Designing a Nanobody Against an Outer-Membrane Lipoprotein Carrier

The target is an outer-membrane lipoprotein carrier protein from Nevskiaceae, or possibly one domain of it. The binding site is built mainly from strands and loops, and mixes hydrophobic side chains with polar and charged ones.

Target sequence: MKLRLFAALLGLASILPAHAEDPQTTLRKFVDGVQTLTADFSQVQSDEAGKVTGTSSGKIALSRPGKFRWTYEKPYAQLMVCDGKKIYLYDPDLAQVTVRSAEQALSGTPAALLSQKALLGDAYTLQDGGSENGASIVRLLPKSQDGDFKSIELWLSNGVPQRMRFHDQLGGKTDIRFTAIKTNPKIDAAQFSFTPPKGAEVVDGGG

Starting nanobody: QVQLQESGGGLVQPGGSLRLSCAASGTIFGFDSVGWYRQAPGKERELVASILFPFFISYAESVEGRFTISRDNVKNTLYLQMNSLKPEDTAMYYCRDKTSGSWGQGTQVTVSS

All structures here are predictions, and the binding outcomes are computed from them, not measured. Residues are numbered sequentially along each chain, with no antibody numbering scheme. Each mutant is made from the best design so far, called the baseline, and is compared with it.

Mutant 1 is F31E+F56W+S58K. In the binder's CDR1, Phe31 rests on target Thr98, Val99 and Arg100. In CDR2, Phe56 meets target Pro110, Phe149 and Thr174, and Ser58 hydrogen-bonds to target Asp168. Judged against the baseline, the combination confers diminished predicted binding. No reliable pose emerges, so we cannot read new contacts or single out a cause.

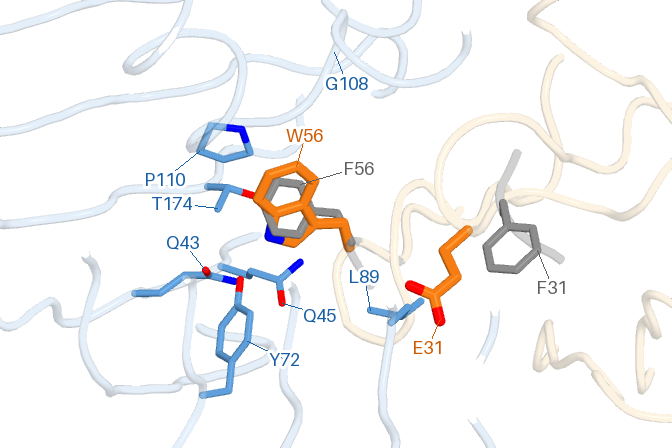
F56W and F31E are laid onto the earlier pose near target Tyr72, Leu89 and Pro110, with old side chains gray, new ones orange and target residues blue. Here and below, any dashes link polar atoms that lie close in one sampled model; the text goes by what most predictions agree on, which may be fewer bonds.

Mutant 2 is S33D+F55M+S58N. Binder Ser33 and Ser58 hydrogen-bond to target Asp148 and Asp168, respectively, while Phe55 lies against target Tyr72, Gln78 and Leu89. The mutations leave the predicted hold on the target far looser. The pose is again uncertain, although an aspartate placed beside target Asp148 could plausibly be repelled.

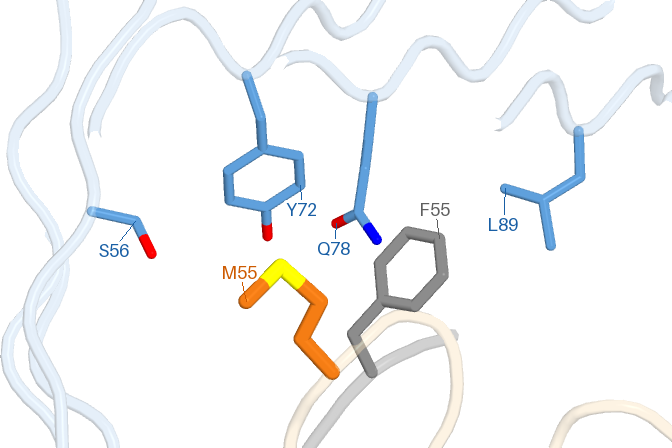
F55M is laid onto the earlier pose beside target Tyr72, Gln78 and Leu89.

Mutant 3 is I28L+S33Y+F53Y. Binder Ile28 touches target Val203 and Gly205, Ser33 bonds to Asp148, and Phe53 touches Met80 and Thr109. With these mutations, the binder is expected to bind less avidly. Both tyrosines add bulk, but without a dependable pose, crowding remains a guess.

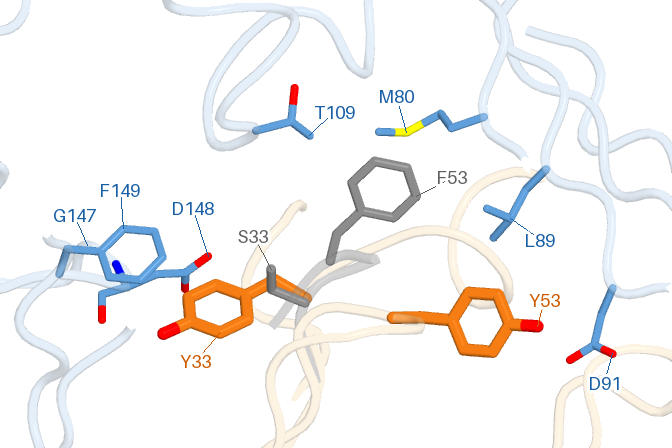
F53Y and S33Y are laid onto the earlier pose near target Met80, Thr109 and Asp148.

Mutant 4 is F56G, which removes the binder ring lying against target Pro110, Phe149 and Thr174. In the prediction, the change seems to help. Gly56 only grazes target Gln45, and the pose shifts. Binder Phe31 trades target Val99 and Arg100 for Leu89, binder Leu52 reaches Asp168, and binder Pro54 reaches Tyr72, though Ser33 loses its hydrogen bond. A small, flexible residue probably lets the loop settle better. F56G enters the baseline.

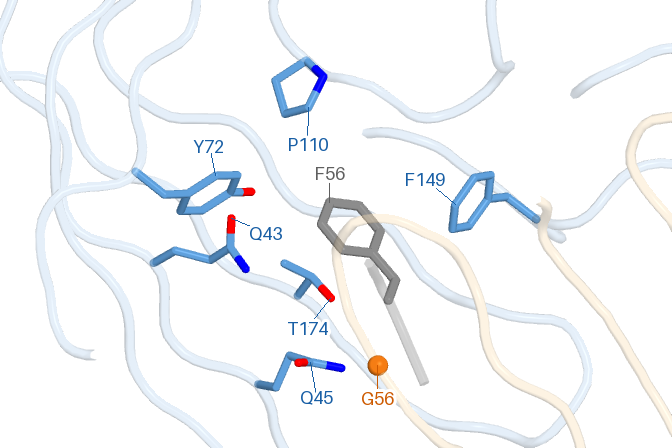
F56G is shown with target Gln45, Pro110, Phe149 and Thr174.

Mutant 5 is K98R, in CDR3, where binder Lys98 forms a salt bridge with target Asp148. Against the baseline, it confers greatly diminished predicted binding, and no trustworthy pose is found. Arginine keeps the charge, so the likely problem is the fit of its broader guanidinium group.

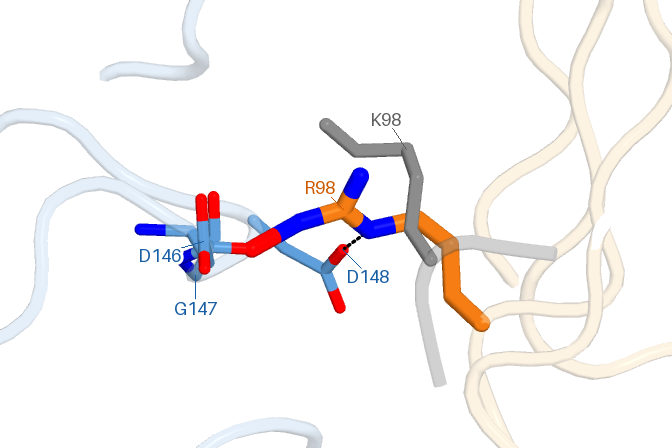
K98R is shown with target Asp146, Gly147 and Asp148.

Mutant 6 is T27E+I28V+S33L, all in CDR1. Binder Thr27 brushes target Gly205, Ile28 contacts Val203, and Ser33 brushes Asp148. The modelled hold becomes far looser. Glu27 finds no lasting partner, Leu33 stays marginal, and Val28 adds a backbone hydrogen bond to target Arg100. Binder Asp32 loses its salt bridge to that arginine, which may outweigh the gain.

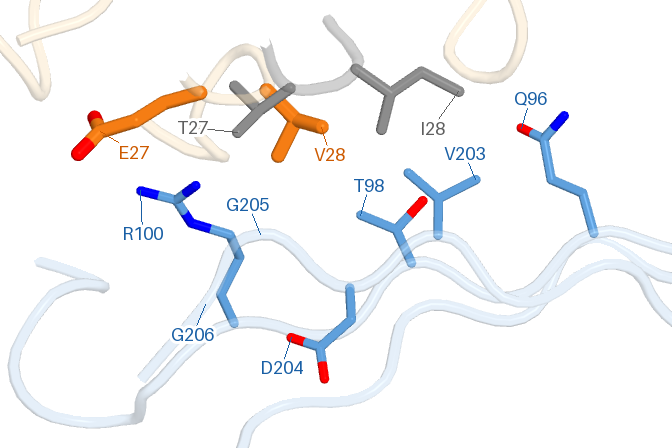
I28V and T27E are shown near target Arg100, Val203 and Gly205.

Mutant 7 is I28H+F31V+S58K. Binder Ile28 touches target Val203, Phe31 covers Leu89, Tyr90, Asp91 and Thr98, and Ser58 bonds to Asp168 while touching Leu170. The prediction is that this binder binds less avidly. In a shifted pose, His28 adds target Glu201, Lys58 forms a salt bridge with Asp168, and Val31 makes backbone hydrogen bonds to Gln96 and Thr98. However, Val31 misses target Tyr90 and Asp91, and binder Phe55 leaves target Phe166. The new polar contacts perhaps fail to repay the lost packing.

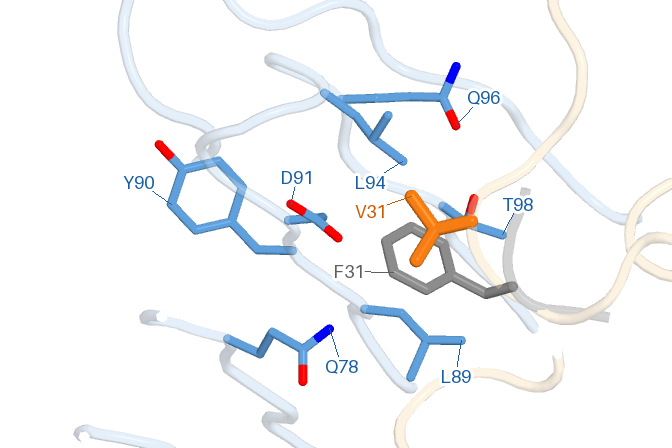
F31V is shown with target Leu89, Tyr90, Asp91 and Thr98.

Mutant 8 is I57T, at a CDR2 position that only skims target Gln45. The change seems to help predicted binding. Thr57 touches just as lightly, so its own contacts do not explain the result. The effect may be indirect, since binder Phe31 gains target Gln96 and Val97, and framework Asn73 gains target Leu94. The baseline now carries F56G+I57T.

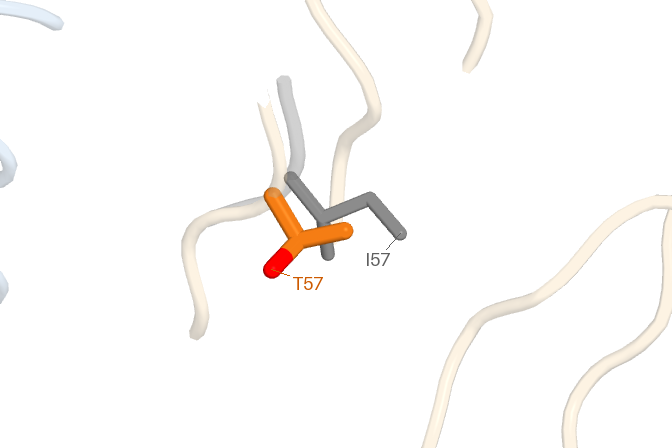
I57T is shown with no target residue near enough to be drawn.

Mutant 9 is F53L+S58W+K98H. Binder Phe53 sits on target Met80 and Leu89, Ser58 meets Asp168 and Leu170, and Lys98 pairs with Asp148. Relative to the baseline, the set confers much weaker predicted binding. The nanobody docks differently, with Leu53 on target Phe149 and Phe166, Trp58 around Met80 and Leu89, and His98 by Tyr76 and Gln78. Giving up the polar anchors to the target's aspartates may be what unseats it.

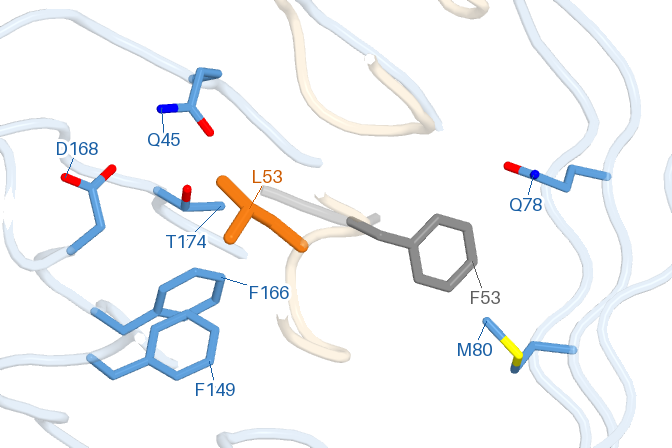
F53L is shown with target Met80, Phe149 and Phe166.

Mutant 10 is I28D+D32S+F53G. Binder Ile28 contacts target Gln96 and Val203, Asp32 pairs with Arg100, and Phe53 contacts Met80 and Leu89. These mutations leave the computed hold much looser. The pose shifts, and Asp28 makes a backbone hydrogen bond to target Arg100, but Ser32 hardly reaches that residue and Gly53 has no stable contact. Losing a salt bridge and a hydrophobic contact together is a plausible cause.

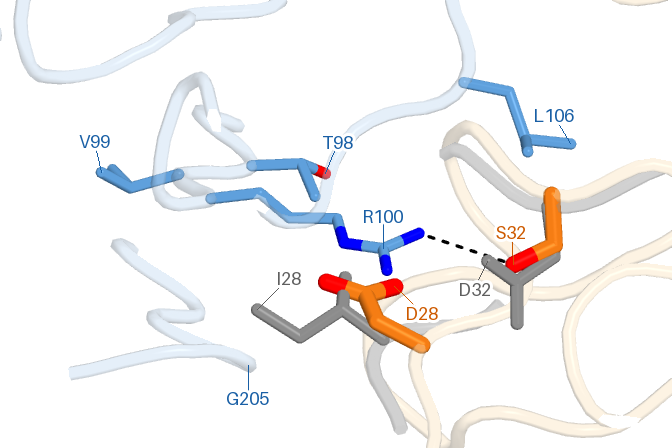
I28D and D32S are shown near target Arg100 and Gly205, with the old binder laid onto the new pose.

Mutant 11 is S50N+F53V+T57S, all in CDR2. Binder Ser50 and Thr57 lightly touch target Leu170 and Gln45, respectively, and Phe53 rests on Met80 and Leu89. Here the binder is predicted to bind less avidly. Asn50 and Ser57 remain peripheral, while Val53 only grazes target Met80 and Thr109. Valine may be too short for this patch, and a new salt bridge from binder Arg96 to target Asp146 does not rescue the mutant.

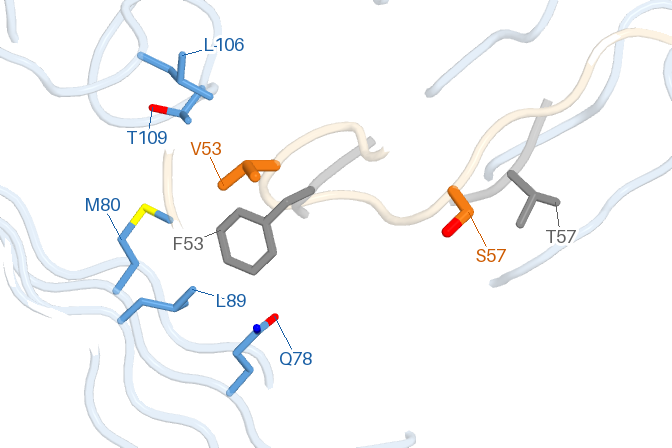
F53V and T57S are shown with target Met80, Leu89 and Thr109.

Mutant 12 is I28T+G30R+L52I. Binder Ile28 contacts target Gln96 and Val203, Gly30 brushes Gln78, and Leu52 lies on Asp148, Phe149 and Asp168. The combination seems to help in the model. Thr28 makes only light contact, and Ile52 keeps the leucine's partners. Arg30 hydrogen-bonds to target Gln78, forms a salt bridge with Asp91 and leans on Leu94, while binder Ser33 regains its bond to Asp148. The arginine looks useful, but this mutant cannot apportion credit. All three mutations join the baseline.

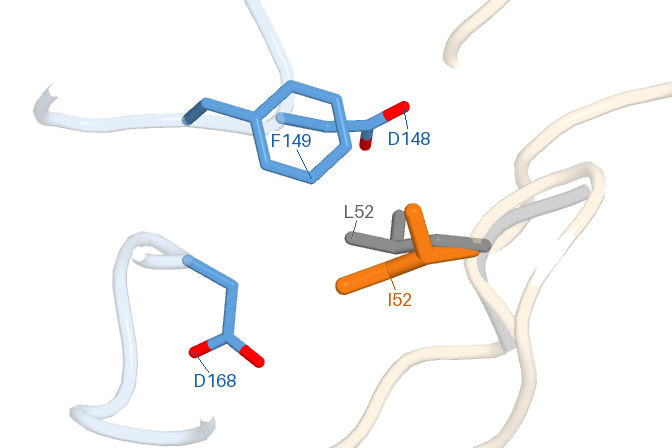
L52I is shown with target Asp148, Phe149 and Asp168.

Mutant 13 is R30M+F53P+P54L. Binder Arg30 engages target Gln78, Asp91 and Leu94, Phe53 covers Met80 and Leu89, and Pro54 meets Tyr72 and Thr109. Compared with the baseline, the set confers sharply diminished predicted binding. Met30 moves to target Leu89 and Thr98, Pro53 makes no persistent contact, and Leu54 gains backbone hydrogen bonds to Gln43 and Tyr72. The lost charge, the missing ring and the relocated proline could each contribute.

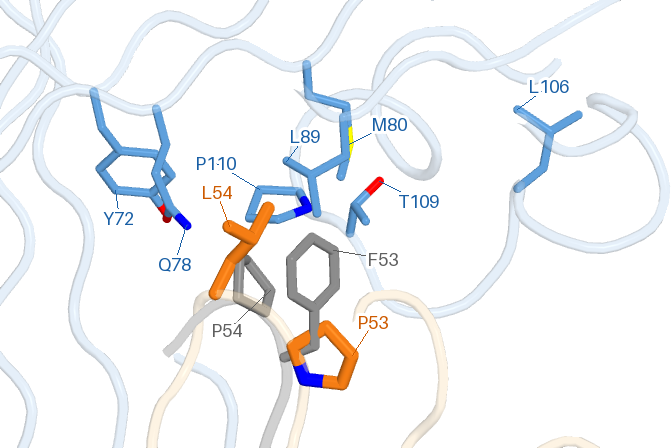
P54L and F53P are shown with target Tyr72, Met80, Leu89 and Thr109.

Mutant 14 is F53L+S58L+Y59S. Binder Phe53 lies on target Met80 and Leu89, Ser58 bonds to Asp168, and Tyr59 skims Leu170. The predicted hold ends up far looser. In a different pose, Leu53 moves to target Phe149 and Phe166, Leu58 brushes Leu89 and Ala105, and Ser59 makes a backbone hydrogen bond to Arg100. As in mutant 9, replacing both Phe53 and Ser58 accompanies redocking, which suggests that they help orient the binder.

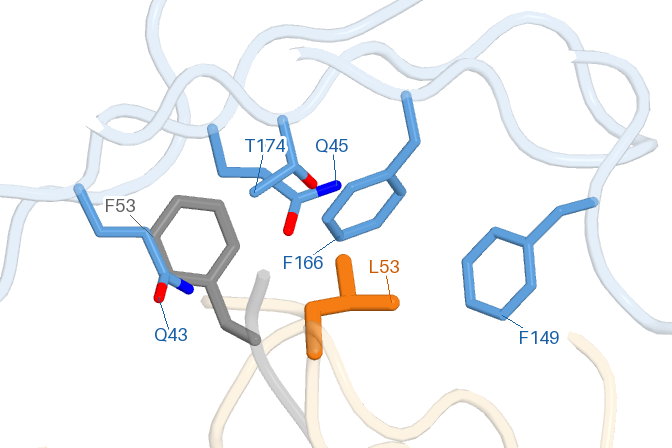
F53L is shown near target Gln43, Phe149 and Phe166, with the old binder laid onto the new pose.

Mutant 15 is R30G, which removes only the binder side chain that engages target Gln78, Asp91 and Leu94. With it, the binder is expected to bind less avidly. Gly30 makes no lasting contact, and binder Phe31 loses target Gln78 and its backbone bond to Arg100. This isolates a contribution from Arg30, probably through its reach and its charge pairing with Asp91.

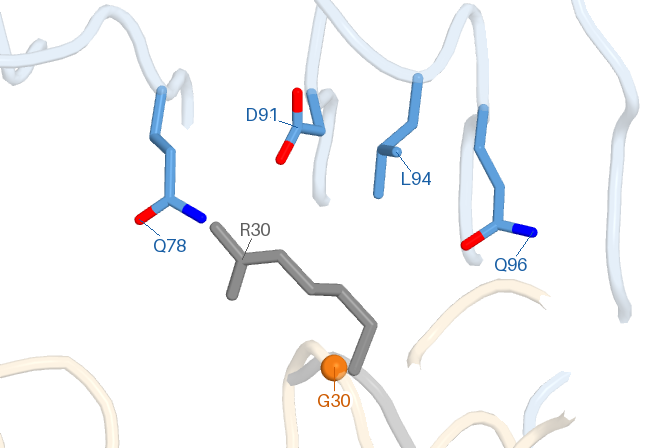
R30G is shown with target Gln78, Asp91 and Leu94.

Mutant 16 is F55L. Binder Phe55 now sits among target Gln43, Pro110, Phe149, Phe166, Thr174 and Ile176, partly where Phe56 lay at the start. The change seems to hurt predicted binding badly. Leu55 keeps much of this pocket and makes a backbone hydrogen bond to Gln43, but no longer reaches Ile176. The pocket apparently needs the larger, flat ring.

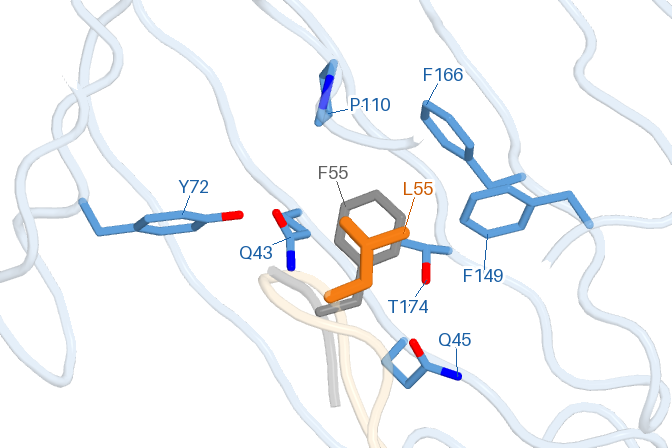
F55L is shown with target Gln43, Pro110, Phe149, Phe166 and Thr174.

The best design overall is mutant 12, which differs from the start by I28T+G30R+L52I+F56G+I57T. It is predicted to bind far better than the starting nanobody, and its interface is modelled with confidence.

Final sequence: QVQLQESGGGLVQPGGSLRLSCAASGTTFRFDSVGWYRQAPGKERELVASIIFPFGTSYAESVEGRFTISRDNVKNTLYLQMNSLKPEDTAMYYCRDKTSGSWGQGTQVTVSS

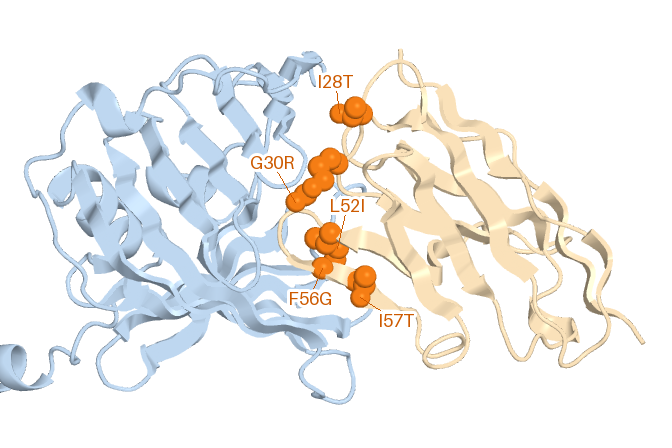
The final complex shows the target in pale blue, the binder in pale orange and the side chains that differ from the start as orange spheres.

For this target, the predictions favor an aromatic core with well-placed polar anchors. Single mutations give the firmest evidence. They support binder Phe55 in the pocket around target Phe149 and Phe166, glycine beside it at 56, threonine over isoleucine at 57, Arg30 facing target Asp91, and lysine over arginine at 98, facing target Asp148.

Combined mutations suggest, less firmly, keeping binder Phe31 and Phe53 on the hydrophobic surface around target Leu89, Asp32 opposite target Arg100, and small hydrogen-bonding serines at 33 and 58 opposite target Asp148 and Asp168. The predictions argue against shrinking the rings at 31, 53 and 55, enlarging those serines, or giving up the salt bridges, even when new contacts appear elsewhere.